# Mutating a helical minibinder against a Massilia phage tail protein

Target, a phage tail protein from Massilia (possibly a single domain of it): MDPILGQIMLWPVPWIPRGWALCDGRELQIQHNQALFSLLGVAYGGDGMRTFKLPDLRTRFPAGAQAVTGLGQLGGAAAADLAGVRGEGSVSIGVEHLPPHSHGATFTPGPGASVSVSVPADANGASAESAPGPNRVLGNVSAGSLAARVYSTDAPNTTLAPFHIEVPSGAGAVTVGDTGSGHALPLRVALSGSVGTLPPFTTLNFIIATDGIYPSRAD

Starting binder, 68 residues: SEVEREYADVQAWLAEARRLLRGVQEDERRYAGSDDEAYKAMLRNARRNLQALIRNWERRLAELERLM

Folding the sequences together gives this model.
Amino acid sequence: MDPILGQIMLWPVPWIPRGWALCDGRELQIQHNQALFSLLGVAYGGDGMRTFKLPDLRTRFPAGAQAVTGLGQLGGAAAADLAGVRGEGSVSIGVEHLPPHSHGATFTPGPGASVSVSVPADANGASAESAPGPNRVLGNVSAGSLAARVYSTDAPNTTLAPFHIEVPSGAGAVTVGDTGSGHALPLRVALSGSVGTLPPFTTLNFIIATDGIYPSRAD
Amino acid sequence: SEVEREYADVQAWLAEARRLLRGVQEDERRYAGSDDEAYKAMLRNARRNLQALIRNWERRLAELERLM
Repeated sequence: MDPILGQIMLWPVPWIPRGWALCDGRELQIQHNQALFSLLGVAYGGDGMRTFKLPDLRTRFPAGAQAVTGLGQLGGAAAADLAGVRGEGSVSIGVEHLPPHSHGATFTPGPGASVSVSVPADANGASAESAPGPNRVLGNVSAGSLAARVYSTDAPNTTLAPFHIEVPSGAGAVTVGDTGSGHALPLRVALSGSVGTLPPFTTLNFIIATDGIYPSRAD
Repeated sequence: SEVEREYADVQAWLAEARRLLRGVQEDERRYAGSDDEAYKAMLRNARRNLQALIRNWERRLAELERLM
């Protein structure tokens, strides 16, 4: 049972049979492999004058070519580089996620109050004194000595015309200002490292017939 | 001499390449009317590869003749 020249076969044995070669990208001499060269040309490499190459399928899965002339192209990678992969998102922050912080506060005093002040006096003039003191109020003026007496030790019984003063109110309002814009926090993540792309596999050899029946059509 | 030995080797290799080319060209003629486009494309590629090889070795023979 002769193989078709250039046939590739899966081979589970570490020994390579006569008339076959491992698909390891080796160079072959054209003068010794002219029929095989007529089929492969330099699709897998070589100078096309003295040498040509076999396919190199070590550590590779074969893939169907998109066109008949697309043979020998290499593709895929055992790992994908994560450089340049970016993640984006946003997060809502609750109160429990905030660090200790403070806000500005503004006190606005309330309106003042008007208080009437009435200075006590004594209109009777019976107990006149010239010096002020803690138990003396304004009294009737009496004069006829070197000093006028304008104070009284009697209980007050009238007042001077009242006047008004404004006193600060103890009431007011505190306004606490907001902080924060209310915008979502944008998240940007740059990835690094790599991720493997290989499925589970079991290794076999790929071998190619270097001797065999030249391909032809029946009939 | 080495030149004469190489000349004879290239002549033998060229004879085999021409034999292969004749076979491919005969198949091209035999299947010219076939609708099997993949097989016809294979034959065209084989012919082109062999023709390029033959041109290369004919050039080498001419070089060797100048050295002899």

The binder's two helices lay against a largely helical patch of the target. The first helix met target Gln31, Gln34, Ala35 and Tyr214, and the second ran past target Ile30, Phe37, Ser38, Leu39 and Met49. Binder residues in and around the connecting loop reached target Ser216 and Arg217.

All structures and outcomes described here came from computation, and none was measured in an experiment. Each variant was made from the running best and compared with it. Mutations always refer to the binder.

## 1. Asn56 to Phe

Asn56, on the second helix, rested against target Met49. With Phe there, computed binding was essentially unchanged, and the starting design remained the running best. The ring touched both Met49 and Arg50 of the target, while binder Trp57 lost contact with target Ile30, so a gain and a loss may have cancelled.

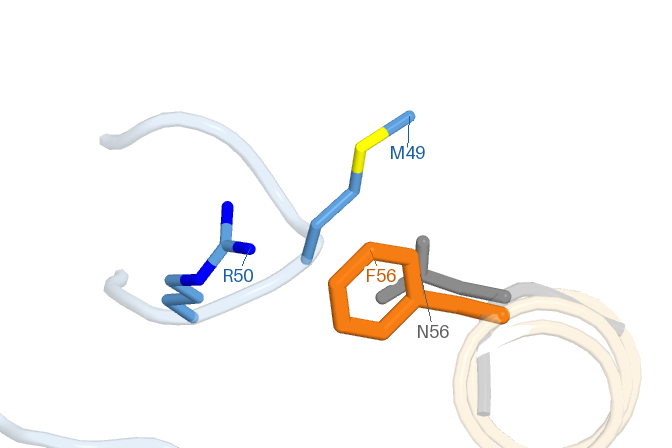
Asn56 to Phe beside target Met49 and Arg50, with the old side chain in gray, the new one in orange and target residues in blue. The close-ups each come from a single predicted structure, whose polar contacts are dashed; the description keeps to bonds found in a majority of the models.

## 2. Leu20 to Ile

Leu20, on the first helix, lay against target Gln34 and Ala35. The Ile variant was predicted to bind about as well and was not kept. This similarly sized hydrophobic side chain met the same residues.

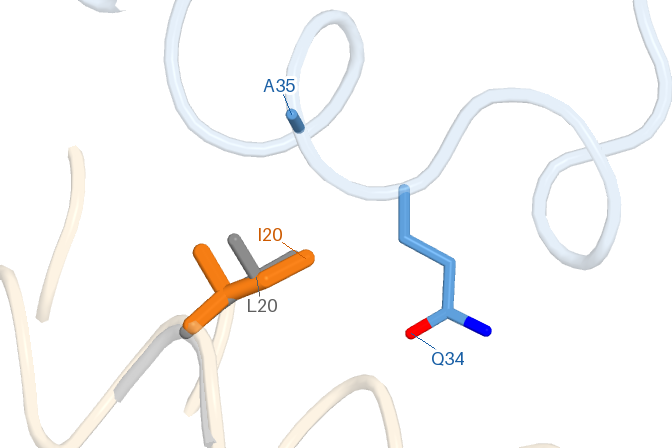
Leu20 to Ile near target Gln34 and Ala35.

## 3. Trp57 to Tyr

Trp57, on the second helix, covered target Ile30, Gln31 and Gln34. The Tyr variant was predicted to bind more tightly and became the running best. Tyr only grazed those residues, but binder Leu53 gained contact with Gln34. The smaller ring may have let the helix settle more comfortably.

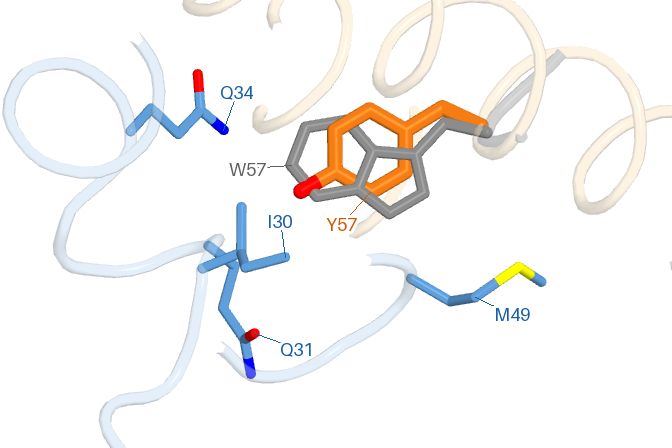
Trp57 to Tyr among target Ile30, Gln31, Gln34 and Met49.

## 4. Glu16 to Leu

Glu16, on the first helix, leaned on target Gln34. Computed binding went down with Leu, so Glu stayed. Leu still touched Gln34, and the contacts did not explain the drop. A polar side chain may simply suit the neighboring amide better.

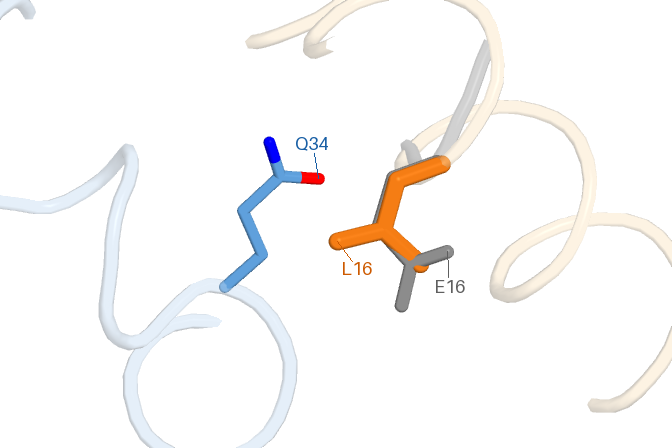
Glu16 to Leu next to target Gln34.

## 5. Leu20 to Ile

This mutation was repeated with Tyr57 present, where Leu20 still contacted target Gln34 and Ala35. The modelled interface neither improved nor deteriorated, and Leu was retained. Ile again had the same partners.

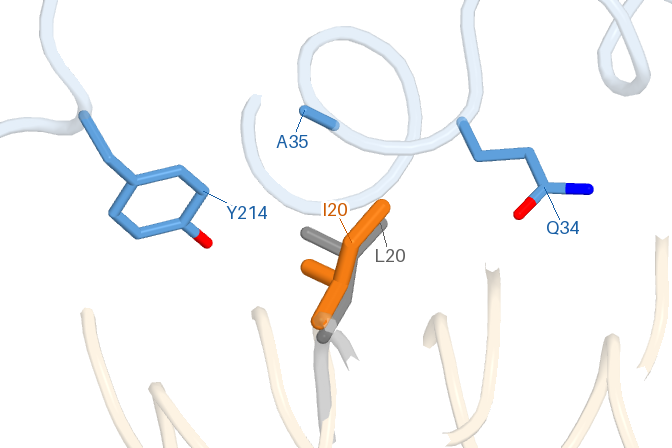
Leu20 to Ile with target Gln34, Ala35 and Tyr214.

## 6. Asp36 to Tyr

Asp36, in the loop, touched target Arg217 and formed a salt bridge with it. The variant performed about equally in silico and was set aside. Tyr kept the contact without the charge pairing, suggesting that the bridge was dispensable or that the ring compensated for it.

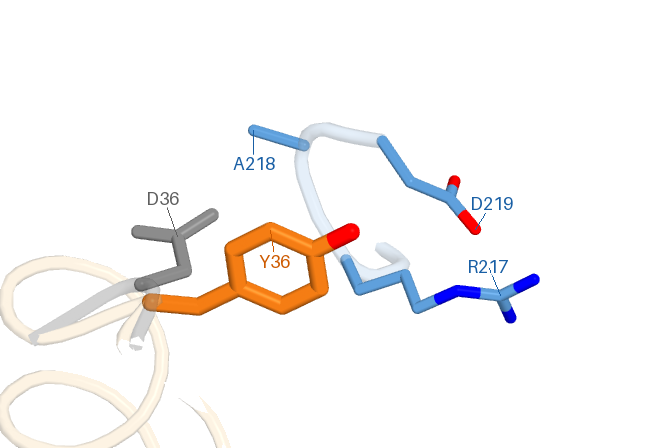
Asp36 to Tyr near target Arg217, Ala218 and Asp219.

## 7. Leu20 to Arg and Tyr39 to Gln

Leu20 sat against target Gln34 and Ala35, and Tyr39, on the second helix, against target Ser216 and Arg217. Together the mutations left computed binding about level, and neither was carried forward.

Arg20 kept Leu's partners, whereas Gln39 only brushed target Pro215 and Ser216. Binder Asp27 gained a hydrogen bond to Ser216 and a salt bridge with Arg217, while Asp36 lost its own bridge. One set of polar contacts seemed to have been traded for another.

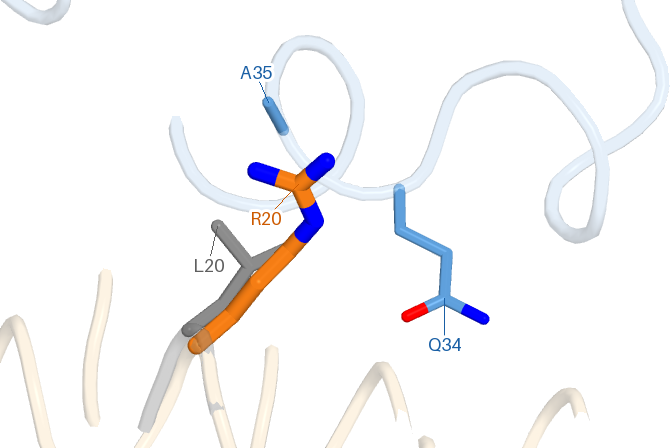
Leu20 to Arg beside target Gln34 and Ala35.

## 8. Leu50 to Tyr

Leu50, in the middle of the second helix, pressed against target Ser38. The Tyr variant was a far poorer predicted binder and was discarded. It could not be placed reliably on the target, probably because the long, rigid side chain lacked room.

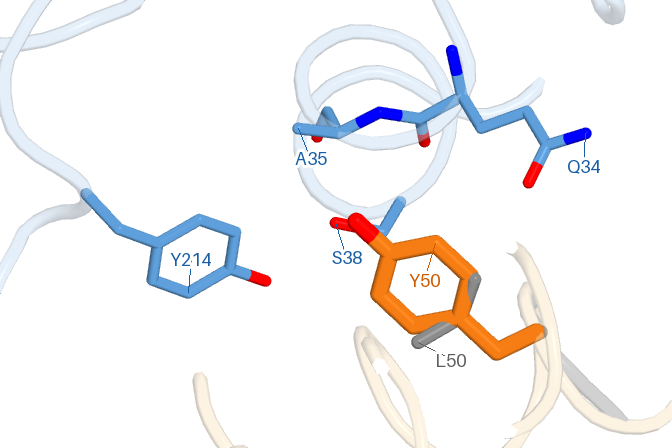
Leu50 to Tyr, overlaid on the earlier design's pose, with target Gln34, Ala35, Ser38 and Tyr214.

## 9. Ala46 to Pro

Ala46, a turn earlier on that helix, also touched target Ser38. Computed binding fell sharply with Pro, and Ala stayed. The Ser38 contact survived, but proline cannot donate a backbone hydrogen bond and may have distorted the helix where it met the target.

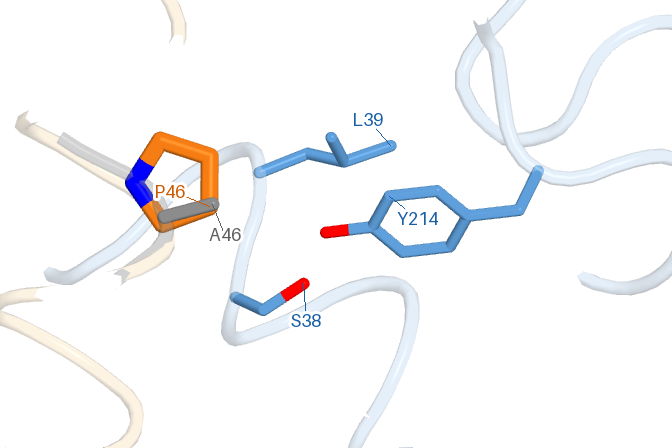
Ala46 to Pro near target Ser38, Leu39 and Tyr214.

## 10. Leu20 to Trp

Leu20 contacted target Gln34 and Ala35. Trp made no appreciable difference to predicted binding and was not adopted. The ring kept Ala35 and exchanged Gln34 for target Tyr214, so this position appeared to have space to spare.

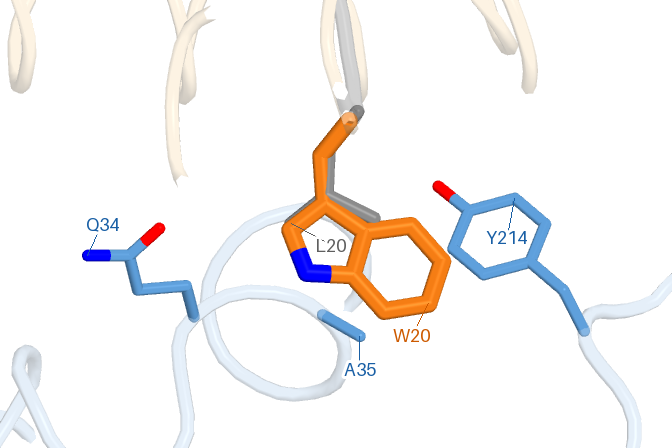
Leu20 to Trp among target Gln34, Ala35 and Tyr214.

## 11. Ala46 to Leu and Arg59 to His

Ala46 lay against target Ser38, while Arg59, farther along the second helix, scarcely reached target Met49. The variant underperformed badly in silico, and both mutations were dropped. No trustworthy bound arrangement emerged. Crowding by Leu46 was a plausible cause, though neither mutation was tested alone.

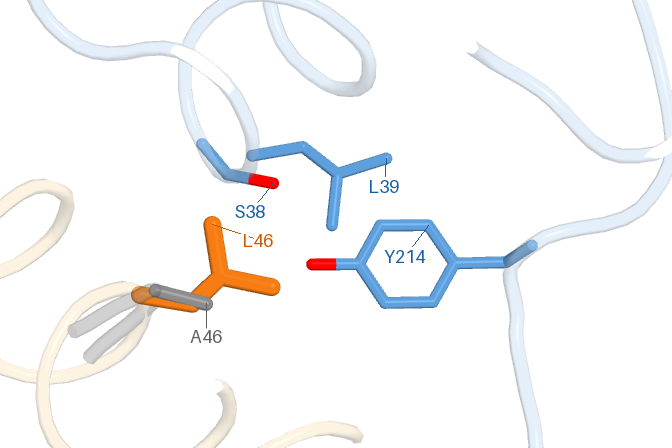
Ala46 to Leu, superimposed on the earlier design's pose, with target Ser38, Leu39 and Tyr214.

## 12. Leu20 to Ile and Asn56 to Phe

Leu20 touched target Gln34 and Ala35, and Asn56 touched target Met49. With both mutated, the modelled interface improved, and this variant became the running best.

Ile20 kept the same partners, and Phe56 spanned target Met49 and Arg50, whose long side chains offer good surfaces for an aromatic ring. Each mutation had been neutral alone, although Phe56 had been tried only beside Trp57. The gain could therefore have come from the pair or from Phe56 working better beside Tyr57.

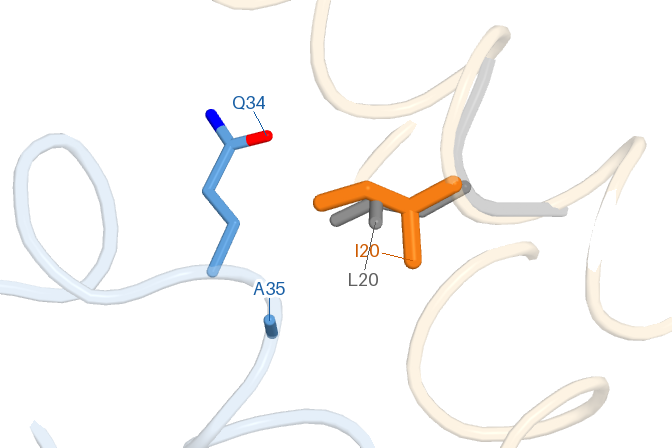
Leu20 to Ile against target Gln34 and Ala35.

## 13. Glu2 to Ala and Tyr57 to Arg

Glu2, at the start of the first helix, had no lasting target contact, whereas Tyr57 by now hydrogen-bonded to target Gln34. The variant was predicted to bind much more weakly and was rejected. Its position on the target was uncertain. Replacing an interface ring with a flexible, charged chain seemed the likelier cause, but this variant could not separate the mutations.

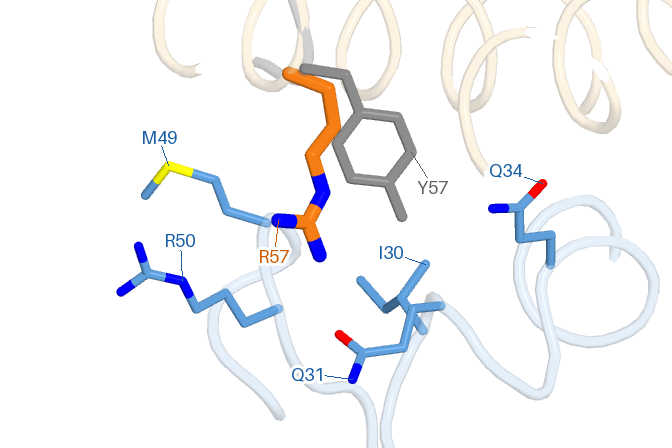
Tyr57 to Arg, overlaid on the earlier design's pose, with target Ile30, Gln31, Gln34, Met49 and Arg50.

## 14. Ala46 to Glu

Ala46 still sat against target Ser38. With Glu, the modelled interface deteriorated severely, so Ala remained. No convincing complex was obtained. Taken with the Pro and Leu variants, this suggested a tight spot that needed a small, helix-friendly residue.

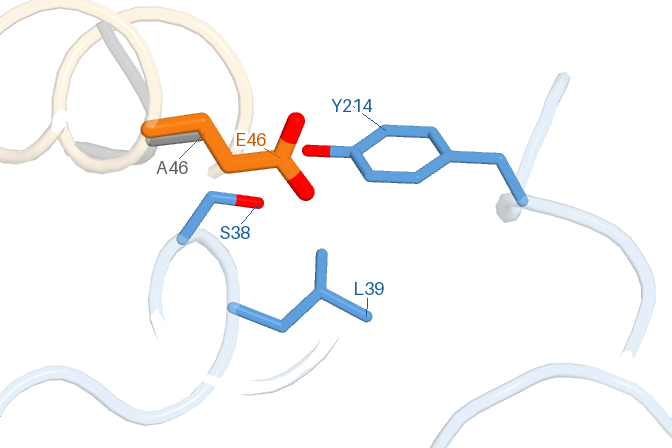
Ala46 to Glu, placed on the earlier design's pose, near target Ser38, Leu39 and Tyr214.

## 15. Asp36 to Phe and Phe56 to Gln

Asp36 formed a salt bridge with target Arg217, and Phe56 lay across target Met49 and Arg50. Computed binding went down steeply, and neither mutation was kept.

Phe36 touched Arg217 without the bridge. Gln56 retained Met49 and hydrogen-bonded to its backbone but lost Arg50. A close approach of like charges between binder Arg60 and target Arg50 also vanished, evidently without rescuing the variant. Since Tyr had been tolerated at position 36, losing the ring at 56 was the stronger suspect, though this was not isolated.

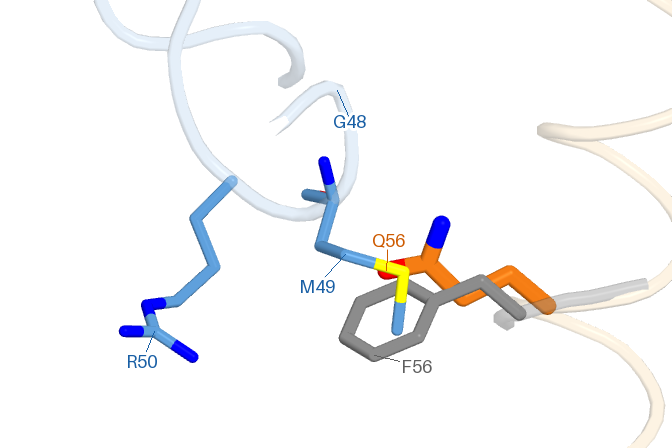
Phe56 to Gln beside target Gly48, Met49 and Arg50.

## 16. Glu2 to Ala

Glu2 made no persistent contact with the target. Mutated alone, it left predicted binding much as before, and Glu was retained. Ala made no steady contact either, although binder Tyr31 lost a hydrogen bond to target Asp219. This pointed to Arg57 as the source of the loss in variant 13.

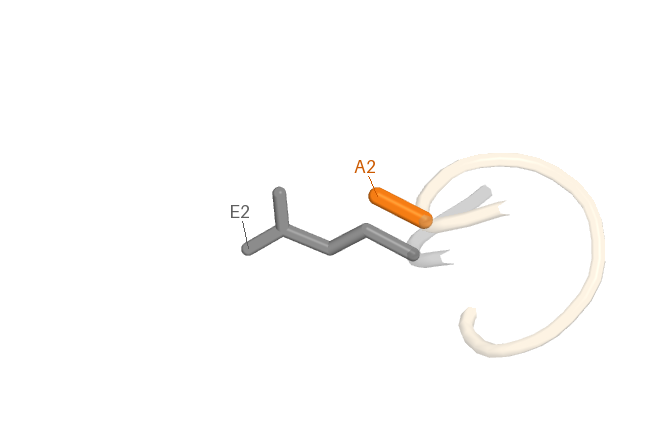
Glu2 to Ala, with no target residue near enough to be drawn.

## 17. Tyr57 to Thr

Tyr57 hydrogen-bonded to target Gln34. Thr gave a much poorer predicted binder, and Tyr stayed. The variant had no dependable placement on the target. Thr also carries a hydroxyl, but it was probably too short to reach Gln34 or fill the space left by the ring.

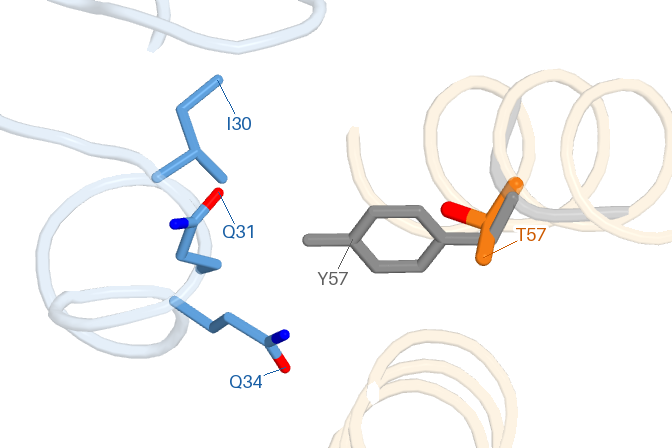
Tyr57 to Thr, superimposed on the earlier design's pose, with target Ile30, Gln31 and Gln34.

## 18. Tyr39 to Leu

Tyr39 rested on target Ser216 and Arg217. The Leu variant outperformed the running best in silico and replaced it.

Leu kept only Ser216, and the surrounding contacts shifted. Binder Gly23 gained a backbone hydrogen bond to Arg217, and Asp27 came to touch and hydrogen-bond with Ser216. Binder Tyr31 and Asp36 no longer packed against Arg217, and the Asp36 salt bridge was lost. Removing the ring may have let this target segment approach the first helix. Asp27 had engaged similarly in the Gln39 variant without a net gain, so Leu's hydrophobic contact may also have mattered.

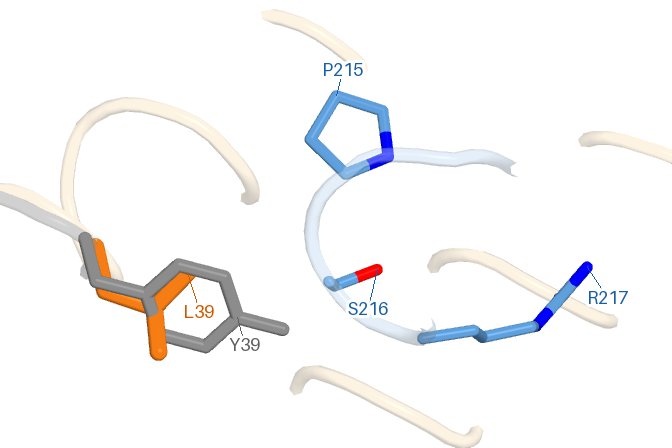
Tyr39 to Leu near target Pro215, Ser216 and Arg217.

## The final design

Variant 18 was the best overall, carrying Leu20 to Ile, Tyr39 to Leu, Asn56 to Phe and Trp57 to Tyr. It was predicted to bind far more tightly than the starting design, and its interface was modelled with confidence.

Final binder: SEVEREYADVQAWLAEARRILRGVQEDERRYAGSDDEALKAMLRNARRNLQALIRFYERRLAELERLM

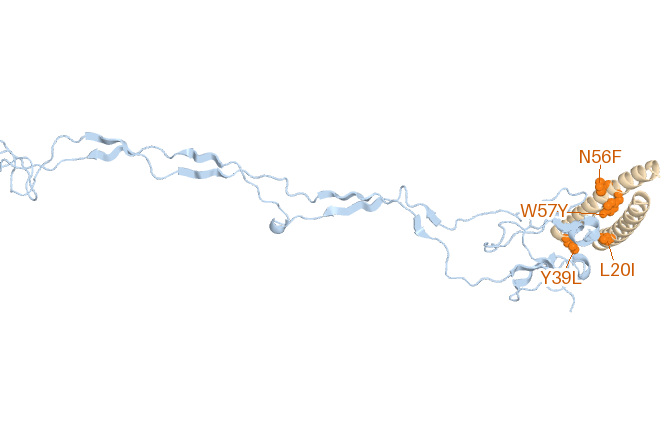
The final complex, with the target in pale blue, the binder in pale orange and the side chains that differ from the start as orange spheres.

## What the predictions favor against this target

Target Gln34 was a focus of the modelled interface, engaged by binder Trp13, Glu16, Ala17, Ile20, Leu53 and Tyr57. The predictions favored Tyr at 57, with Trp workable and Arg or Thr best avoided, and Glu over Leu at 16. Position 20 was permissive, with Ile retained in the final design. Phe at 56, lying across target Met49 and Arg50, was favored in the company of Ile20 and Tyr57.

Around target Ser38, the predictions favored keeping the close fit of binder Ala46 and Leu50, alongside the backbone hydrogen bond made by Asn49. Proline or longer side chains at 46, and a bulky ring such as Tyr at 50, are best avoided.

Near the target's C-terminus, they favored a compact hydrophobic Leu at binder position 39, against target Ser216. Charge pairing there came from the first helix, with binder Asp27 meeting target Arg217 and binder Arg30 meeting target Asp219, while the loop's Asp36 salt bridge appeared expendable.